Target: response regulator receiver domain-containing protein from Dinghuibacter (possibly one domain of a longer protein).
Target sequence: MKKVLVIDDEVDFCLLMKQFLQRKGYAVEIAHTLAEGLDKLQEYHPDLVFLDNNLPDGTGWEMAFSLMRLHPKLKINLISAFKNLMTPVDSQQVRVLEKPVSFSALEAYLY
Starting binder, a 74-residue minibinder and the first template: PNEEKLEIVKSGIKDLVIYHVPPDMGEEEKLESMKLIARYIRIVIRDLNFKELEKKSDEALLQMVKDEYKKLNQ

Predicted starting complex, target first:
Amino acid sequence: MKKVLVIDDEVDFCLLMKQFLQRKGYAVEIAHTLAEGLDKLQEYHPDLVFLDNNLPDGTGWEMAFSLMRLHPKLKINLISAFKNLMTPVDSQQVRVLEKPVSFSALEAYLY
Amino acid sequence: PNEEKLEIVKSGIKDLVIYHVPPDMGEEEKLESMKLIARYIRIVIRDLNFKELEKKSDEALLQMVKDEYKKLNQ
């Protein structure tokens, strides 16, 4: 069973994401801060991370950059309010999903 | 513009209903899912800075979700 970690401080969004992903056959863990997300990533070993860019303890972009270096096989879906968010490094490891999240479009961001 | 923002909100509700309120869901579970959608849509309305809809009650938002459900299942 593929494992997904959702890192987002909006509880209702996390519940909607968990419901959607579980119906698609994924195991799902949730974190509401970057720190909690990093702990769970190391414990849970997810195959895919959904990562909100705006979190109470920092930005998702900063964490995504670190994760690309430390976990080269991990796939990262960064969720952002800004269209065409640019990174200093273009990577097939990181994809950007614009808010508000379209669940019909989300299927393309799954394995 | 308010017209474009309204279309974003209605499209978001439709999308959420399709994936979170399937027609074979039990009636109590269906209502709870619609309430969850309504709570999340309030956040979307705030993020869009859609002042006209920000003042809607929780019951009015839930009714908007119920209305989209009825349209999809007629």
Every structure and every binding effect described here was inferred by computation; none was observed in an experiment.

The first variant carried R39Q, in the binder's second helix. Arg39 lay against the target's Asp12 and formed a salt bridge with it. The edit was computed to be strongly unfavorable, so the template stayed as it was. The model did not settle on a placement for the variant, so no contacts can be read for Gln39. The likely reason is charge: glutamine is polar but neutral, and cannot form a salt bridge with an aspartate.

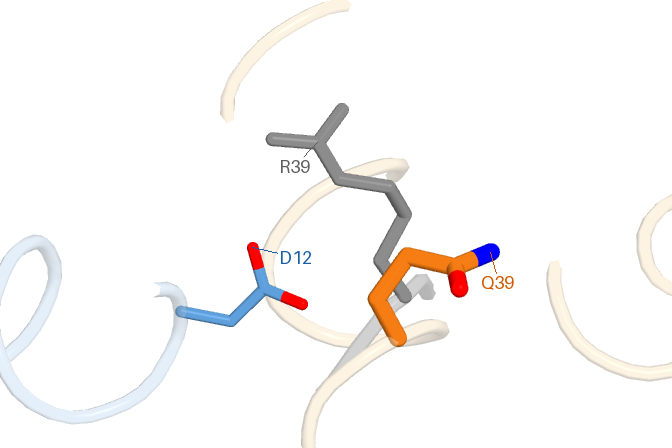
Close-up of R39Q, with the old side chain in gray, the new one in orange and the target's Asp12 in blue. In every panel, a dashed line is a polar contact in that particular model; the text goes by what most predictions agree on, which may be fewer bonds.

The next variant, S33A/R46Q, changed two positions in helix 2. Ser33 only grazed the target's Gln19, while Arg46 formed a salt bridge with the target's Glu10. Together the edits were predicted to bind far more weakly, and the template was kept. No reliable placement came out of the model, so the new contacts are unknown. Gln46 gives up the charge that paired with Glu10, which may have contributed, but the pair does not show which edit did the damage.

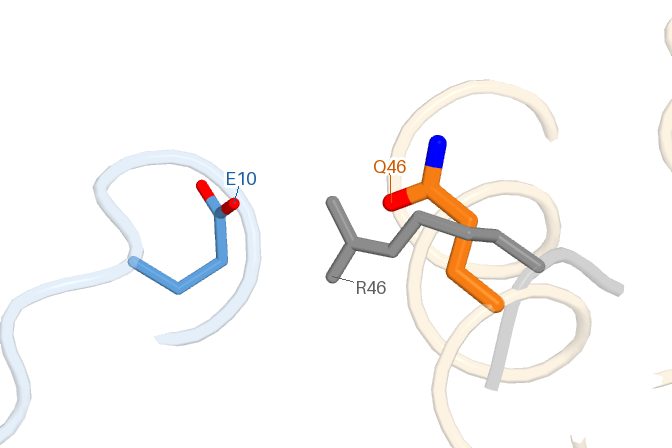
Close-up of R46Q beside the target's Glu10.

L36F/R39K altered two helix 2 neighbors. Leu36 sat against the target's Asp12, Leu15 and Leu16, and Arg39 held its salt bridge to Asp12. In silico the variant underperformed the template by a wide margin and was not carried forward. Its binding arrangement was too uncertain to read. Lysine keeps the positive charge, so the bulkier phenylalanine is one suspect, though this pair alone cannot settle the matter.

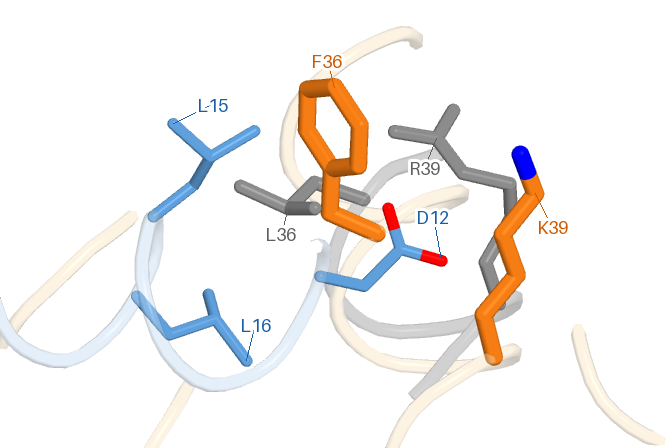
Close-up of L36F and R39K, with the target's Asp12, Leu15 and Leu16.

H20Y was a single edit in helix 1. The His20 side chain hydrogen-bonded to the backbone of the target's Leu16 and rested against Leu16, Gln19 and Phe103. The change was expected to hurt badly, and the template went on unchanged. The model gave no dependable position for Tyr20. Tyrosine is also aromatic and can also hydrogen-bond, so its larger size is a plausible cause: the space filled by histidine may not admit it.

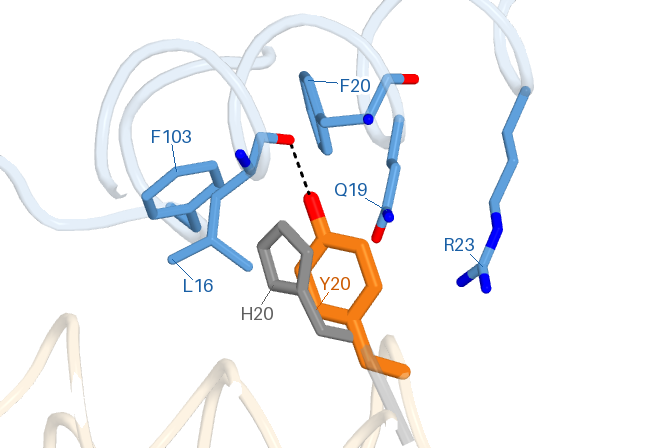
Close-up of H20Y, with the target's Leu16, Gln19, Phe20, Arg23 and Phe103.

I8V/Y19K changed two helix 1 residues. Ile8 made only slight contact with the target's Pro100. Tyr19 did much more: it lay against Phe20, Phe103, Ser104 and Glu107, its side chain hydrogen-bonded to Glu107, and its backbone hydrogen-bonded to Arg23. The pair was predicted to be severely harmful, and the template was retained. No trustworthy interface was modelled. Lysine could in principle pair with Glu107, but it has no aromatic ring to set against the phenylalanines. That loss probably mattered more than trimming Ile8, although the two edits were not separated.

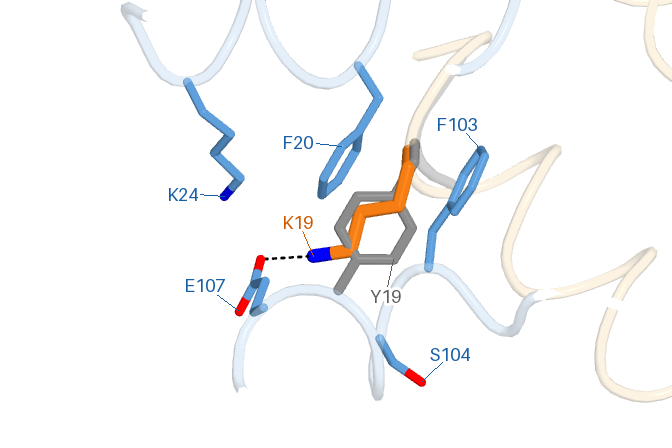
Close-up of Y19K, with the target's Phe20, Lys24, Phe103, Ser104 and Glu107.

D15N replaced a helix 1 aspartate with its neutral counterpart of nearly the same size. The Asp15 side chain hydrogen-bonded to the backbone of the target's Phe103 and Ser104 and to the Ser104 side chain, and it also touched Ser102 and Phe103. The variant was computed to be highly unfavorable and was set aside. Its placement was left unresolved. Because size barely changed, the lost negative charge is the likeliest explanation: this cluster of hydrogen bonds appears to call for a full acid.

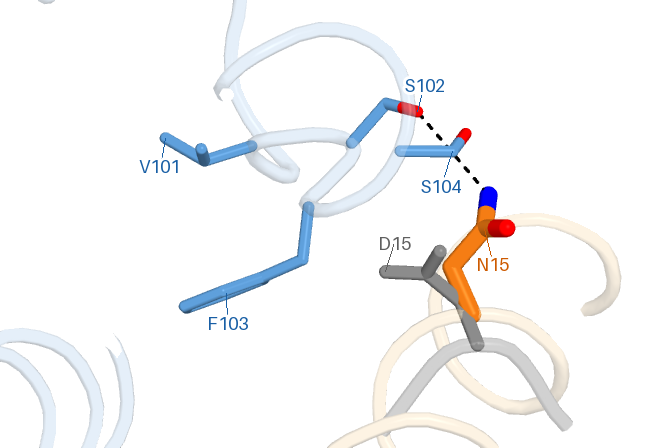
Close-up of D15N, with the target's Val101, Ser102, Phe103 and Ser104.

I43H/R46I reworked the part of helix 2 that faces the target's Glu10. Ile43 rested against Glu10, and Arg46 formed a salt bridge with it. The variant was predicted to be harmless, performing about as well as the template, which was therefore left in place. His43 stayed against Glu10 and gained a hydrogen bond to it, while Ile46 made no lasting contact. The new polar contact may have made up for the lost salt bridge. If so, Glu10 can be served from more than one binder position.

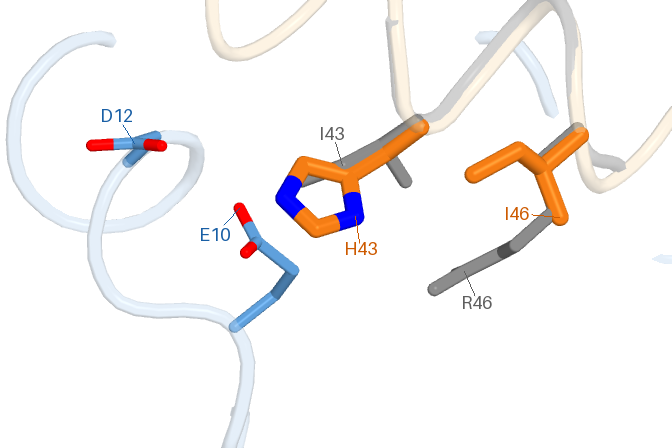
Close-up of I43H and R46I, with the target's Glu10 and Asp12.

H20S/Y40R touched both helices. His20 made the Leu16, Gln19 and Phe103 contacts already described, and Tyr40, in helix 2, lay against the target's Phe13 and Leu16. The double edit was expected to hurt greatly, and the template was not replaced. The model could not place the variant with confidence. Serine is too small to fill the space of histidine, and arginine puts a charge where an aromatic ring had met nonpolar side chains. Either change could account for the drop.

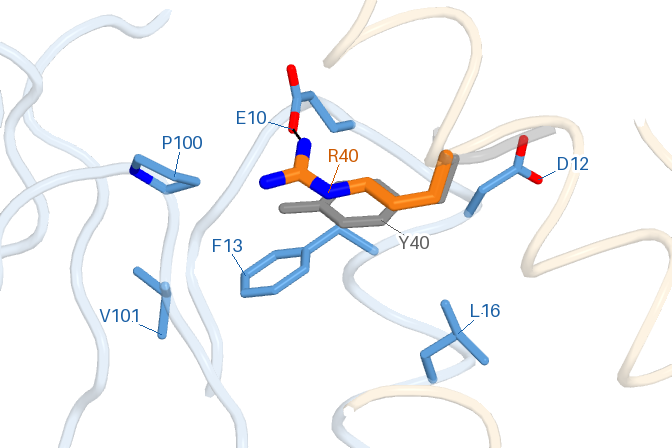
Close-up of Y40R, with the target's Glu10, Asp12, Phe13, Leu16, Pro100 and Val101.

I37G removed a whole side chain from helix 2. Ile37 had only brushed the target's Leu16. The variant came out level with the template in silico, so the template remained. Gly37 made no steady contact. Elsewhere, Tyr40 gained contact with Phe103 and a side-chain hydrogen bond to the backbone of Val101, and the binder's Leu48 met Pro100, while the binder's Leu16 lost its contact with Phe103. The small original contact fits the small effect, and the shifts elsewhere may have offset one another.

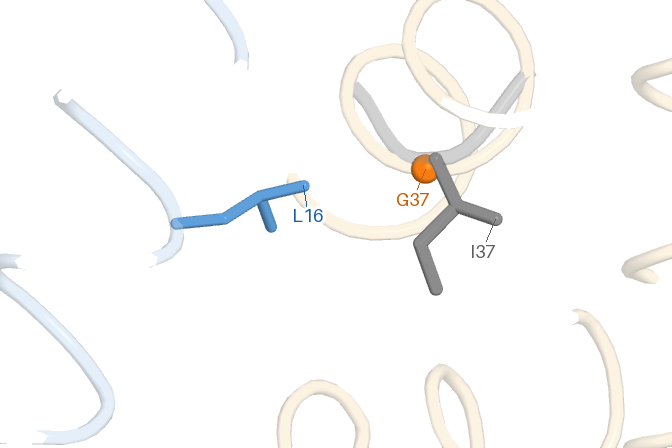
Close-up of I37G beside the target's Leu16.

R39Y returned to the arginine that paired with the target's Asp12, this time putting an aromatic residue in its place. The edit was predicted to bind much more weakly, and the template carried on. No clear position emerged for Tyr39. As with glutamine, the positive charge was gone, and a tyrosine ring is a poor substitute for it beside an aspartate.

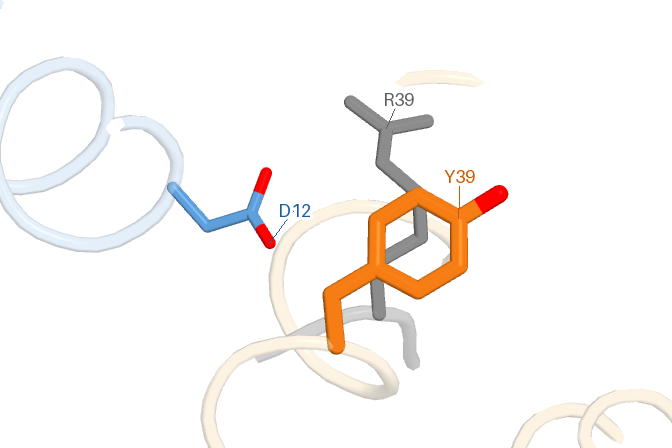
Close-up of R39Y beside the target's Asp12.

L36Y tested helix 2's Leu36 by itself. This leucine touched the target's Asp12, Leu15 and Leu16. The variant was computed to be very unfavorable and was dropped. Its binding arrangement stayed undetermined. Tyrosine is both larger and more polar than leucine, and either property could be at odds with a site lined largely by leucines.

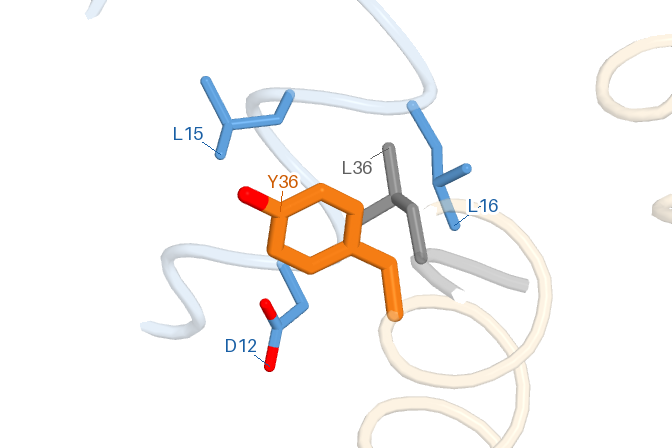
Close-up of L36Y, with the target's Asp12, Leu15 and Leu16.

Y19W/Y40P changed one tyrosine in each helix. Tyr19 held its contacts with Phe20, Phe103, Ser104 and Glu107 and its backbone hydrogen bond to Arg23; Tyr40 covered Phe13 and Leu16. Together the edits were predicted to be extremely harmful, leaving the template in force. The model offered no firm placement. Proline tends to break a helix when placed within one, so Y40P is a strong suspect, and the effect of tryptophan at position 19 cannot be judged from this pair.

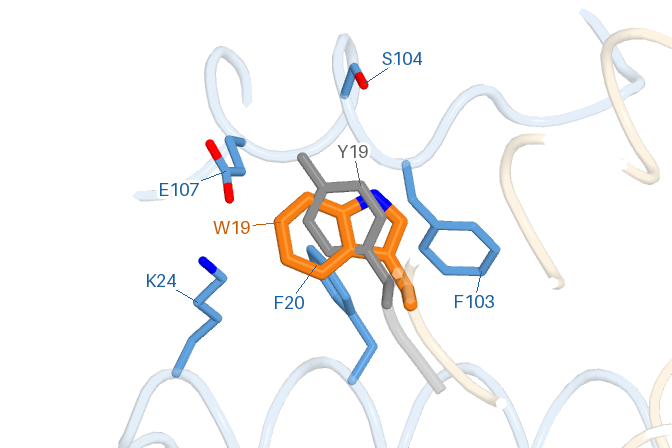
Close-up of Y19W, with the target's Phe20, Lys24, Phe103, Ser104 and Glu107.

Y19I/Y40M changed the same two tyrosines, now to aliphatic isoleucine and flexible methionine. The original contacts were those just described. This variant too was expected to hurt severely, and the template was unaltered. Neither new side chain could be placed reliably. Both edits removed an aromatic ring and a hydroxyl group, which probably weakened the fit, but the share owed to each position is unknown.

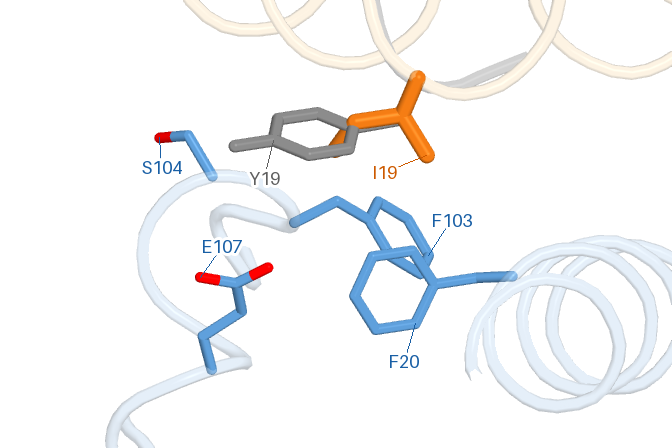
Close-up of Y19I, with the target's Phe20, Phe103, Ser104 and Glu107.

Y19M/I43H combined another edit at Tyr19 with the histidine seen earlier at position 43, where Ile43 met the target's Glu10. The variant was predicted to bind more weakly, a plain loss but not an extreme one, and the template held. Met19 still touched Phe20 and Phe103 and kept the backbone hydrogen bond to Arg23, but its contacts with Ser104 and Glu107 were gone. His43 still lay against Glu10, and Asp15 gained contact with Ser104. Methionine cannot replace the hydrogen bond from the tyrosine side chain to Glu107, which probably explains part of the loss.

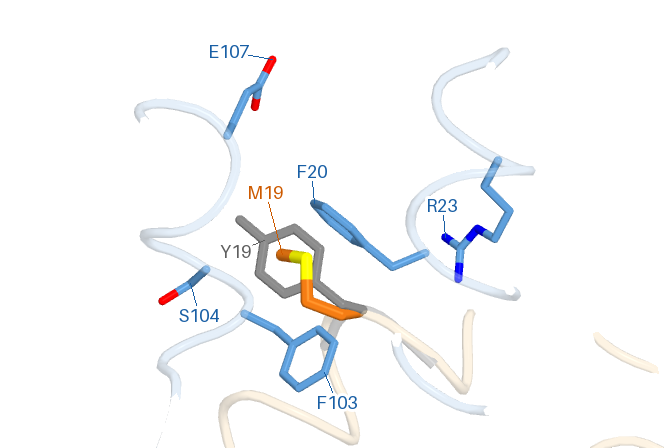
Close-up of Y19M, with the target's Phe20, Arg23, Phe103, Ser104 and Glu107.

L36F gave phenylalanine its own test at the position facing the target's Asp12, Leu15 and Leu16. It underperformed the template heavily in silico and was not adopted. Again no settled placement was found. Phenylalanine is as nonpolar as leucine but bulkier, so size is the likelier problem. The result also shows that L36F was enough to sink its earlier pairing with R39K, which leaves the effect of lysine at position 39 unknown.

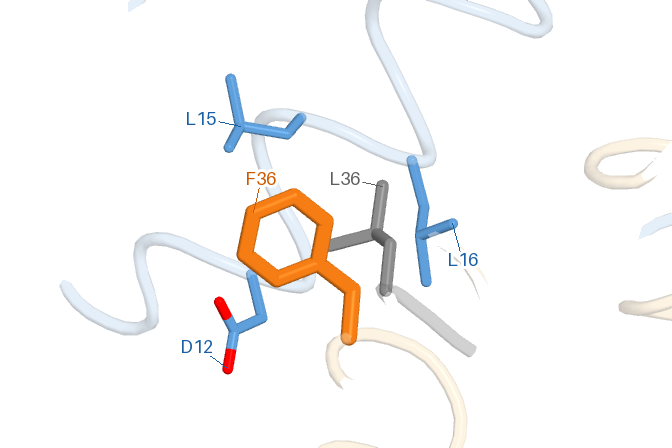
Close-up of L36F, with the target's Asp12, Leu15 and Leu16.

L16T/P22D changed helix 1 and the loop after it. The binder's Leu16 lay against the target's Leu16 and Phe103, and Pro22 touched the target's Arg23. The pair was predicted to bind more tightly, a plain improvement, and L16T/P22D became the template. Thr16 kept both contacts of the old leucine, while Asp22 made no steady contact. An acid near Arg23 could help through general charge attraction, but the contacts do not explain the gain, and neither edit can be credited alone.

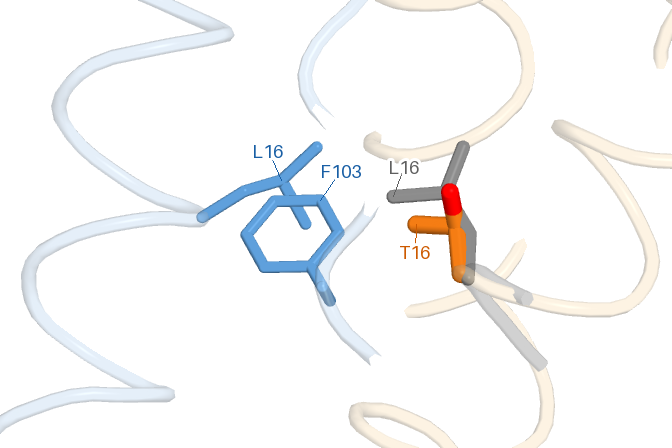
Close-up of L16T, with the target's Leu16 and Phe103.

R39Q was then made on the new template, where Arg39 still touched the target's Asp12 and held its salt bridge. It was again computed to be strongly unfavorable, so L16T/P22D remained the template. This time the contacts could be read: Gln39 still lay against Asp12, but without the salt bridge. Asp47 gained a salt bridge to the target's Lys99, which evidently did not make up the difference. Touching Asp12 seems not to be enough; the positive charge appears to matter.

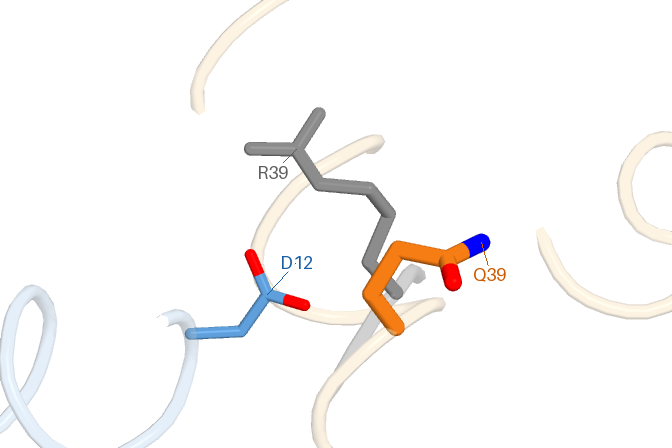
Close-up of R39Q on the newer template, beside the target's Asp12.

S33Q lengthened a polar helix 2 side chain. On this template Ser33 had no steady contact with the target. The edit was predicted to be helpful, again by a plain margin, and S33Q joined L16T/P22D in the template. Gln33 formed a hydrogen bond with the target's Gln19. Asp47 gained a salt bridge to Lys99, and His20 lost a hydrogen bond from its backbone to Gln19. The longer amide side chain probably reached a polar partner that serine could not.

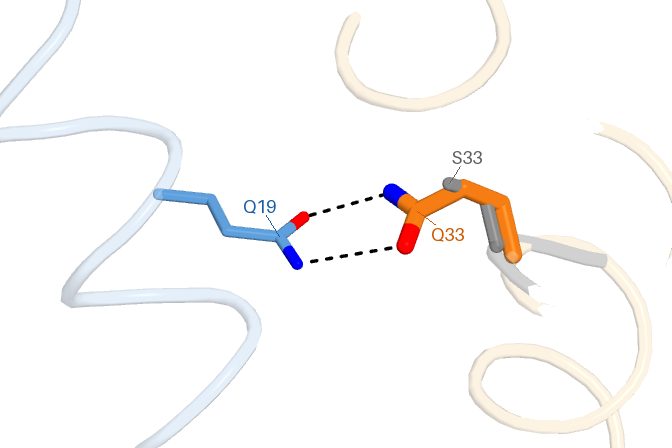
Close-up of S33Q beside the target's Gln19.

D15F/I43N was made on that updated template. Asp15 held its hydrogen bonds around Phe103 and Ser104, and Ile43 rested against Glu10. The variant was expected to hurt profoundly, and the template stood. The model gave no reliable arrangement for it. Phenylalanine can supply neither the charge nor the side-chain hydrogen bonds of aspartate, which is the likeliest cause, although I43N was never tested apart from it.

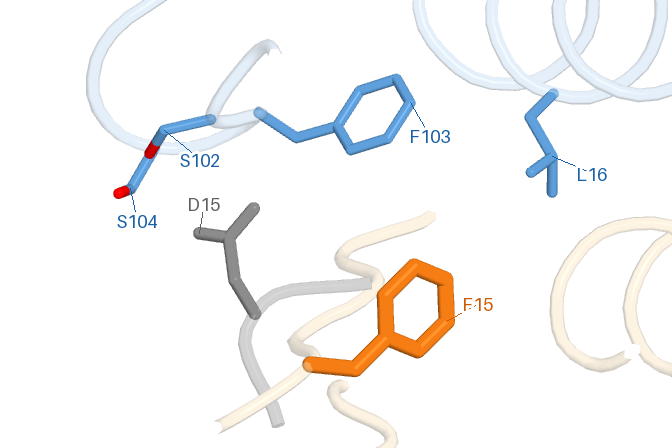
Close-up of D15F, laid onto the earlier design's pose, with the target's Leu16, Ser102, Phe103 and Ser104.

The best design overall was the starting binder with L16T/P22D/S33Q, predicted to bind far more tightly than the start.
Final sequence: PNEEKLEIVKSGIKDTVIYHVDPDMGEEEKLEQMKLIARYIRIVIRDLNFKELEKKSDEALLQMVKDEYKKLNQ

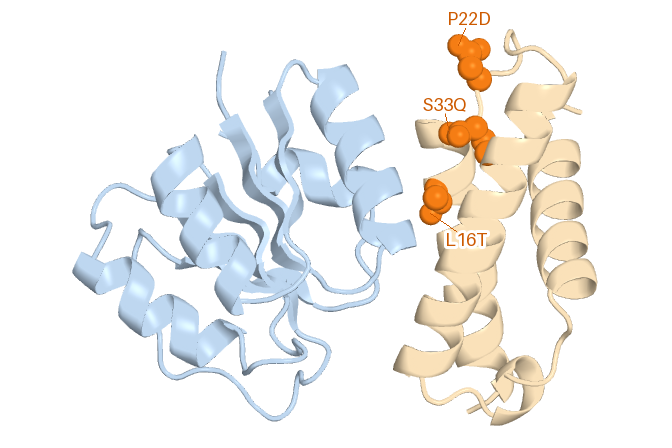
The whole final complex, with the target in pale blue, the binder in pale orange and the side chains that differ from the start as orange spheres.

For this target, the predictions favor a binder that keeps a few demanding contacts intact. Position 15 calls for an acid facing Phe103 and Ser104; even the neutral look-alike asparagine was predicted to fail. Position 39 calls for a positive charge facing Asp12. Glutamine and tyrosine both fell far short, while lysine was never tested alone. Position 36 favors leucine against Leu15 and Leu16, and the larger aromatics are best avoided.

Tyrosine looks best at position 19, where it combines a ring near Phe20 and Phe103 with a hydrogen bond to Glu107. Every replacement lost ground, but always alongside another edit. Tyr40 carries the same caution: arginine, proline and methionine all appeared in poor variants, none of them alone. At position 20, histidine is favored over tyrosine, while serine was seen only in a pair.

The region around Glu10 looks more forgiving. Histidine at 43 with isoleucine at 46 was neutral, yet glutamine at 46 appeared in a much weaker pair, so the need for Arg46 remains open. Position 37 tolerated the loss of its side chain. The predicted gains came at the margins: glutamine at 33, within reach of Gln19, and threonine at 16 with aspartate at 22, whose separate contributions are unknown. The predictions therefore favor holding the charged and aromatic core fixed and exploring the lightly used positions around it.